# Shaping a nanobody for an Endozoicomonas HPt domain

The target is an HPt domain-containing protein from Endozoicomonas. The site is helical, formed by target residues from V26 to S41 and from L90 to K102, and mixes greasy side chains with polar and charged ones.

Target sequence: MLDLTNLQQITDGNRAMLNSLLSEFVRTTDSDLKDLANAVSSQQKDLITRLSHRIKGAASIVGASELAELTGELETKGKQAHPDDSSELLNKIIDCYNDVSKEIDLYK

Starting nanobody: QVQLQESGGGLVQAGGSLRLSCATSTHLSDIGSIAWFRQAPGKEREFVAVLLLKIGFTDYANSVKNRFTISRDNAKNTVYLQMNSLKPEDTAVYYCAASSRSEWSDDPSKYANWGQGTQVTVSS

This is the structural model for those sequences.
Amino acid sequence: MLDLTNLQQITDGNRAMLNSLLSEFVRTTDSDLKDLANAVSSQQKDLITRLSHRIKGAASIVGASELAELTGELETKGKQAHPDDSSELLNKIIDCYNDVSKEIDLYK
Amino acid sequence: QVQLQESGGGLVQAGGSLRLSCATSTHLSDIGSIAWFRQAPGKEREFVAVLLLKIGFTDYANSVKNRFTISRDNAKNTVYLQMNSLKPEDTAVYYCAASSRSEWSDDPSKYANWGQGTQVTVSS
Repeated sequence: MLDLTNLQQITDGNRAMLNSLLSEFVRTTDSDLKDLANAVSSQQKDLITRLSHRIKGAASIVGASELAELTGELETKGKQAHPDDSSELLNKIIDCYNDVSKEIDLYK
Repeated sequence: QVQLQESGGGLVQAGGSLRLSCATSTHLSDIGSIAWFRQAPGKEREFVAVLLLKIGFTDYANSVKNRFTISRDNAKNTVYLQMNSLKPEDTAVYYCAASSRSEWSDDPSKYANWGQGTQVTVSS
């Protein structure tokens, strides 16, 4: 579920700017999630943490609260000395992002 | 319910190449994951490769890494498995399987929809 209140305030009702920010969110998050999947696959703990944090921040800005929560969970796992298998959580993140991305397409 | 149809199997000499196709009844953007599995006579179904369609991430079983490549053609609603440097132990029925959600898993029970399979036979 996408709550655009924050972006609408930031853009002061400018629809072209809102659409540009949403498009940039999708473009960068597509790339960051692919990098995150590779980091999970190769168990690169520091990269998992940094990418999860970045996606969480972007998700918070666009009002994708469930995506922010899930990536926050993965960020926490990346900080653990011996993180458990993160692939199931990553599956949930990608599915949530897919739903968010489709909702963005409907708004634009 | 997405329907899947494999094609491209056949008889090939060891060292040869073959490309399998998995045609889907829906647009690939409506599918979370496509995976390839294979089953040799008397053996359990074995994971081969997976593609997470939204983000384009791919992963492979160790036994096929650097020899097999999974790819897609959105216009044709088709996922491919390019198989190079084939060995007799690659002989199996190959299945494509789909999940409506992203599923990065080697567990067949995680995939709800399956094709009927295509036979690949690699002669020495």

Numbering runs sequentially along each chain, without an antibody scheme. All structures and binding effects here are computed, not measured. Each variant makes substitutions in the template, the best nanobody so far.

## 1. What do L52Y+F57Y+S102D do?

In the binder's CDR2, L52 grazes target I94, and F57 rests on target A37 and N38. In CDR3, S102 lies against target I94 and makes a backbone hydrogen bond to D95.

Prediction: Computed binding goes down sharply, and no reliable pose emerges. One possible cause is repulsion between the new aspartate and target D95.

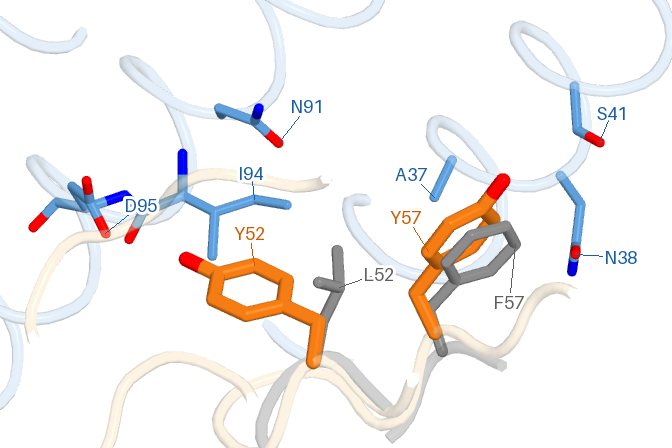
F57Y and L52Y overlaid on the template's pose near target A37, N38 and I94, with old side chains gray, new ones orange and target residues blue. These views use one predicted model apiece and draw its polar contacts as dashes; the text counts only contacts that most of the models share.

## 2. How does S29G+G56R+S102Y fare?

Binder S29, in CDR1, has no lasting contact. G56 brushes target K34, and S102 sits by target I94 and D95.

Prediction: The variant is predicted to bind far more weakly, with its placement uncertain. Arginine may repel target K34, or tyrosine may crowd the helix.

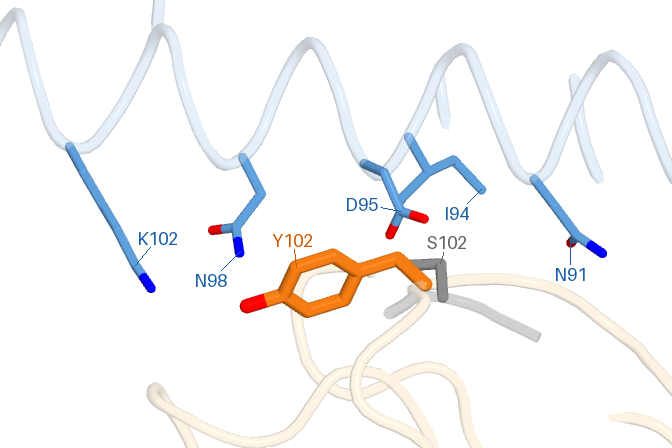
S102Y overlaid on the template's pose near target I94 and D95.

## 3. What about I55W+S102L?

Binder I55 nestles against target L33 and I94, and S102 shares the contact with I94.

Prediction: The pair is predicted to weaken binding and gives no dependable pose. Both replacements are greasy but larger, so space may be limiting.

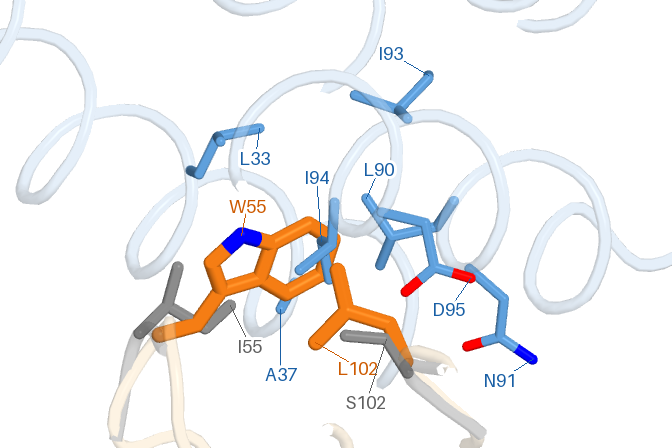
I55W and S102L overlaid on the template's pose near target L33, I94 and D95.

## 4. Does L52F+F57Y+W104E change binding?

Binder L52 skims target I94, and F57 covers target A37 and N38. W104 spreads over target V40, S41, S87 and L90, with a backbone hydrogen bond to N91.

Prediction: The set is predicted to be tolerated, with about the same binding, and the template stays. E104 only grazes target N91, but F52 settles on target I94, I55 gains target Y97, and Y57 keeps the old ring's contacts. Either these gains compensate or the tryptophan contributes less than its footprint suggests.

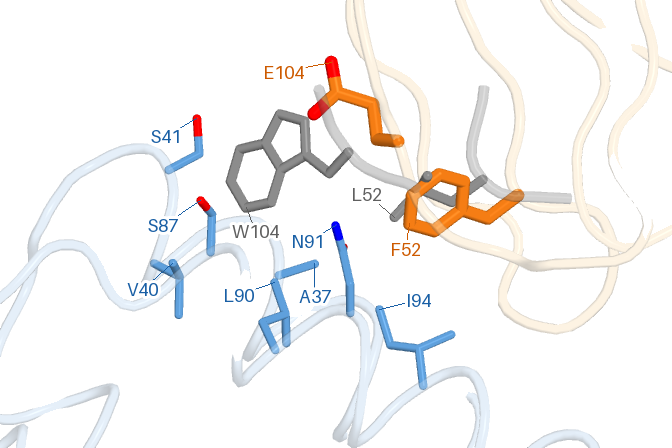
W104E and L52F with target V40, L90, N91 and I94.

## 5. What follows from K54R+G56D?

Binder K54 forms a salt bridge with target D30, lies along Y97 and N98, and hydrogen-bonds to target S101. G56 is at the edge of target K34.

Prediction: Computed binding goes up, and this becomes the template. R54 keeps the salt bridge and both touches and hydrogen-bonds to target Y97. D56 makes little contact, though its charge may complement target K34. Either substitution could supply the gain.

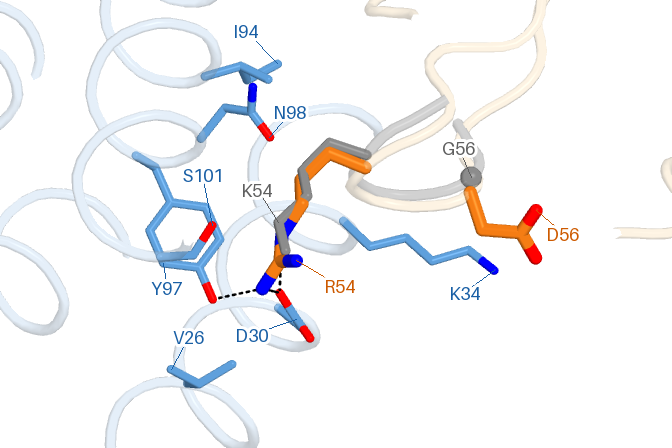
K54R and G56D with target D30, K34 and Y97.

## 6. Where does F57Y+S102G+E103Y lead?

Binder F57 leans on target A37 and N38, S102 meets target I94 and D95, and E103 just reaches target N91.

Prediction: The trio is predicted to be advantageous and is carried forward. Y57 holds the same contacts, G102 touches only lightly, and Y103 presses on target N91 and D95. Binder I55 gains target Y97, while W104 leaves target V40, S41 and L90. Removing a negative charge near target D95 may help, and glycine may let the loop resettle.

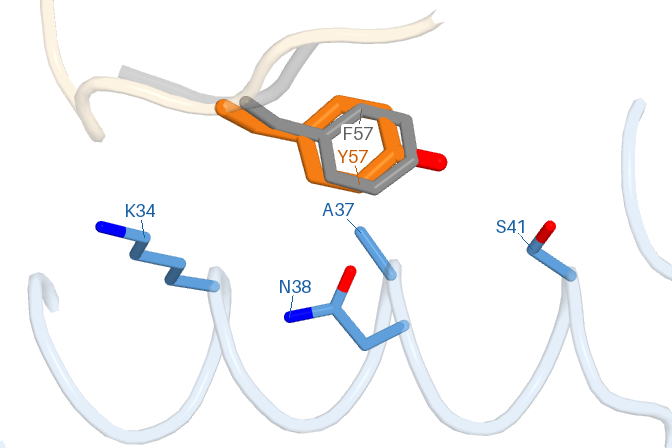
F57Y with target K34, A37 and N38.

## 7. What is the effect of G32T+I55Q+W104S?

Binder G32 has no persistent partner. I55 contacts target L33, I94 and Y97, while W104 retains only its backbone bond to target N91.

Prediction: This variant is predicted to bind much more tightly and becomes the template. Q55 lies against target L33 and K34 and hydrogen-bonds to N98. T32 brushes target I94, D95 and N98, and S104 has no steady contact. Binder R54 now also rests on target D30, G102 bonds through its backbone to target D95, and Y103 trades packing on target N91 for L90. Glutamine plausibly suits this mixed patch by offering both carbon surface and a polar tip, though its share is not isolated.

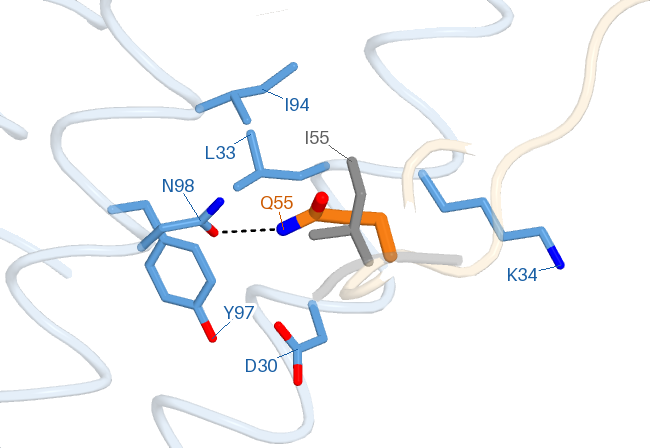
I55Q with target L33, K34 and N98.

## 8. How does R54L+Q55L+Y103F compare?

Binder R54 pairs with target D30 and hydrogen-bonds to S101, and Q55 bonds to target N98. Y103 covers target L90 and I94, its backbone bonding to N91.

Prediction: Computed binding drops steeply, with no trustworthy pose. Leucines cannot make the salt bridge or side-chain hydrogen bonds, a likely cost.

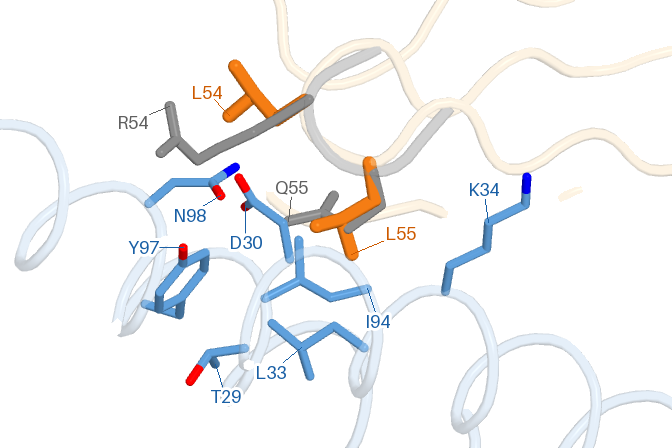
Q55L and R54L overlaid on the template's pose near target D30, L33 and N98.

## 9. What happens with D59Q+G102R?

Binder D59 skims target S41, and the backbone of G102 hydrogen-bonds to target D95.

Prediction: The pair is predicted to be very damaging, leaving the pose unresolved. Arginine could in principle pair with target D95, but this loop position may lack room for it.

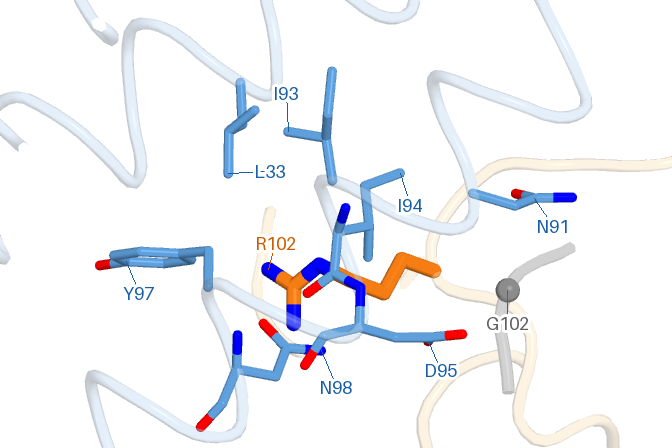
G102R overlaid on the template's pose near target I94 and D95.

## 10. And S29R+G102H?

Binder S29 lightly touches target K102, while G102 makes its backbone bond to target D95.

Prediction: Binding is predicted to weaken greatly. H102 does hydrogen-bond to target D95, but R29 finds no stable partner and Q55 loses its bond to target N98. A side chain at 102 may shift the binder enough to disturb CDR2.

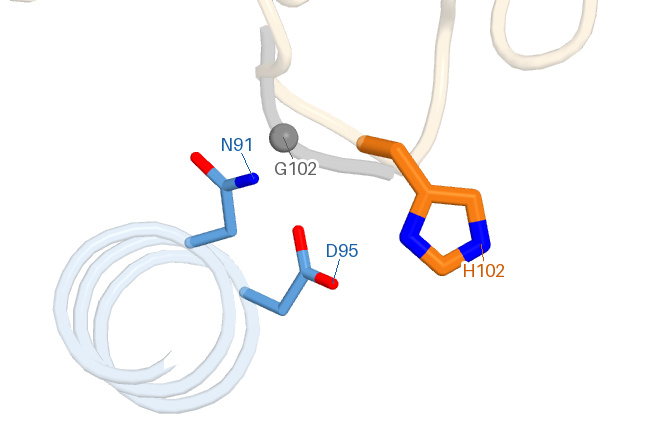
G102H with target N91 and D95.

## 11. What does S29Q+G102D bring?

Again, binder S29 starts beside target K102, and G102 is bonded to target D95.

Prediction: Computed binding falls a long way, and no clear pose forms. As in variant 1, an aspartate near target D95 is suspect, although it never appears alone.

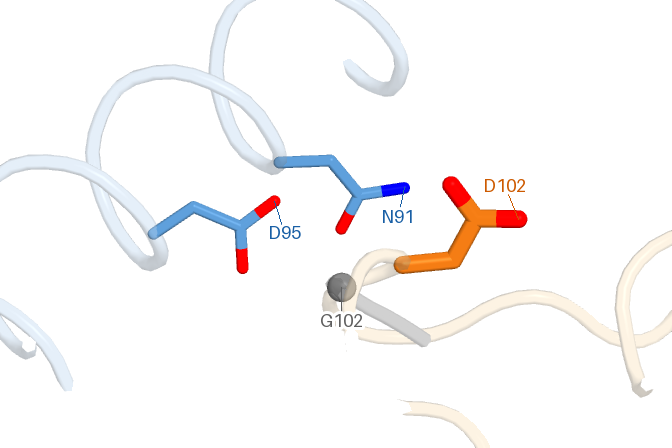
G102D overlaid on the template's pose near target N91 and D95.

## 12. How does S29T+R54K+Y103R perform?

Binder S29 borders target K102, R54 engages target D30 and S101, and Y103 lies over target L90 and I94.

Prediction: Much weaker binding is expected, with an uncertain pose. Lysine at 54 made the salt bridge in the starting design, so putting a charge against greasy target L90 and I94 may be the larger problem.

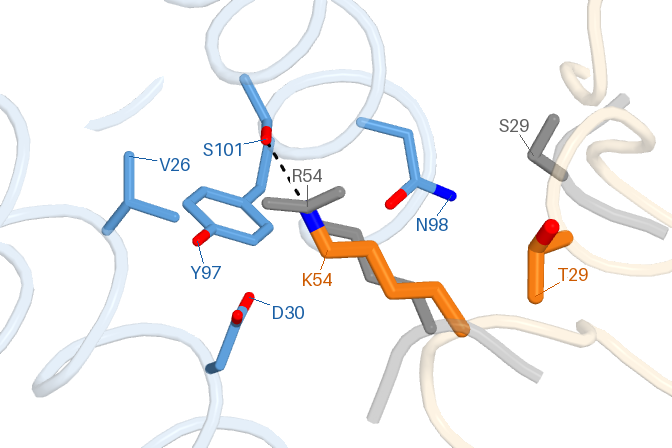
R54K and S29T with target D30, Y97 and S101.

## 13. What comes of T32G+Q55I?

Both substitutions restore starting residues. Binder T32 brushes target I94, D95 and N98, while Q55 contacts target L33 and K34 and bonds to N98.

Prediction: Computed binding goes down substantially. I55 returns to target L33, I94 and Y97 without the N98 bond, and G32 grazes only target N98. Y103 loses target L90 and its backbone bond to N91. Since binder S104 remains, variant 7's gain probably depends on T32, Q55 or both.

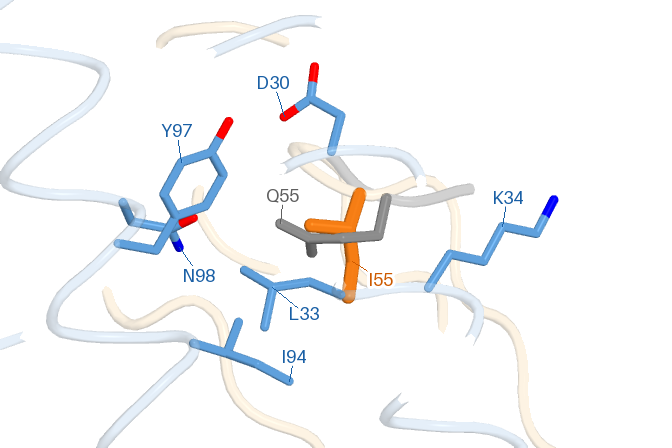
Q55I with target L33, I94, Y97 and N98.

## 14. What results from R54Y+Y57F+K110E?

Binder R54 holds the salt bridge to target D30. Y57 spans target K34, A37 and N38, and K110 in CDR3 just touches target N91.

Prediction: These substitutions are predicted to weaken binding severely, and the pose is unreliable. Phenylalanine at 57 was workable earlier, which points toward the lost charge at 54 or the reversed one at 110.

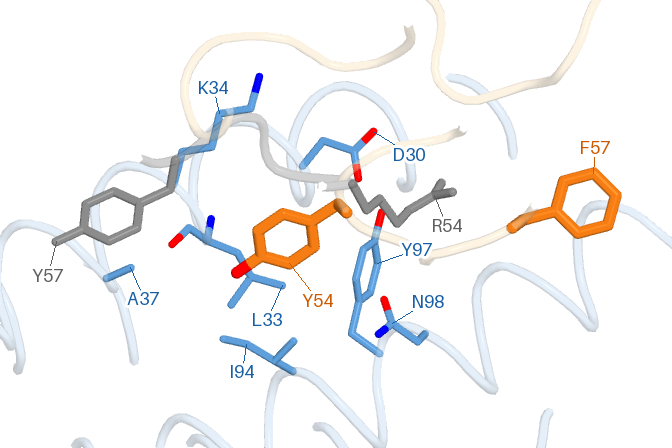
R54Y and Y57F with target D30, K34 and A37.

## 15. Does R54Y+D56N+Y103F alter the picture?

Binder R54 pairs with target D30, D56 makes a backbone hydrogen bond with target K34, and Y103 rests on target L90 and I94.

Prediction: The variant is predicted to bind far more weakly, with no settled pose. It neutralizes both binder charges facing target D30 and K34, which may matter more than the missing hydroxyl at 103.

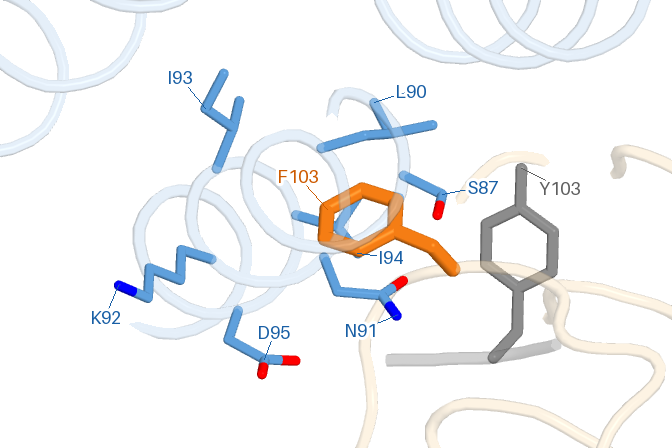
Y103F overlaid on the template's pose near target L90, N91 and I94.

## 16. What do Y57S+D59H+R101L do?

Binder Y57 covers target K34, A37 and N38, D59 skims target S41, and R101 lies against target D95.

Prediction: Computed binding declines sharply, and no convincing pose remains. Losing the ring's broad surface or the positive charge near target D95 could each be responsible.

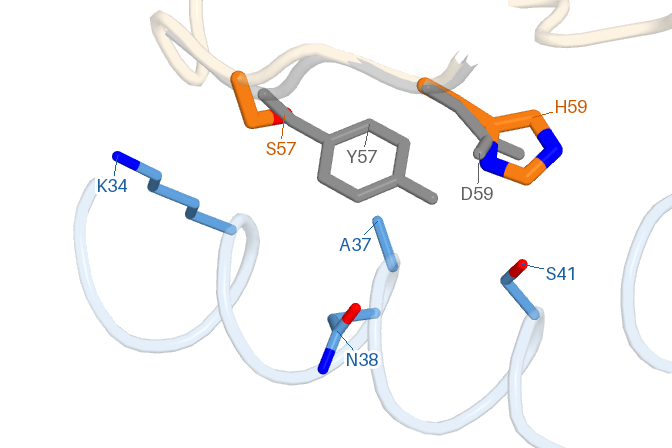
Y57S and D59H overlaid on the template's pose near target A37, N38 and S41.

## The overall best design

Variant 7 is the best, carrying G32T+K54R+I55Q+G56D+F57Y+S102G+E103Y+W104S. It is predicted to bind far more tightly than the starting nanobody, with a confidently modelled interface.

Final sequence: QVQLQESGGGLVQAGGSLRLSCATSTHLSDITSIAWFRQAPGKEREFVAVLLLRQDYTDYANSVKNRFTISRDNAKNTVYLQMNSLKPEDTAVYYCAASSRGYSSDDPSKYANWGQGTQVTVSS

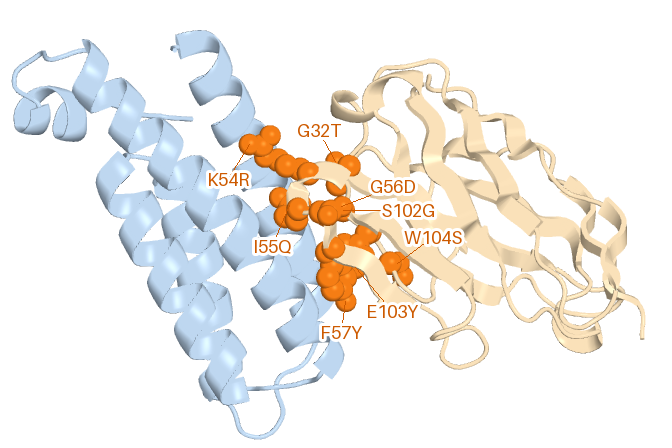
The final complex, with the target pale blue, the binder pale orange and side chains that differ from the start as orange spheres.

## What this target wants

Substitutions always came in groups, so individual preferences are inferences. In CDR2, the predictions favor a positive residue at 54, arginine in the best design, facing target D30. They favor glutamine at 55 reaching target N98, together with threonine at 32 in CDR1. Aspartate at 56 suits target K34, an aromatic ring at 57 covers target A37 and N38, and leucine at 52 rests on target I94.

In CDR3, they favor arginine at 101 beside target D95, glycine at 102, and tyrosine at 103 over target L90 and I94. Tryptophan at 104 appears dispensable. The things to avoid are an uncharged residue at 54, a purely greasy one at 55, and anything larger than serine at 102.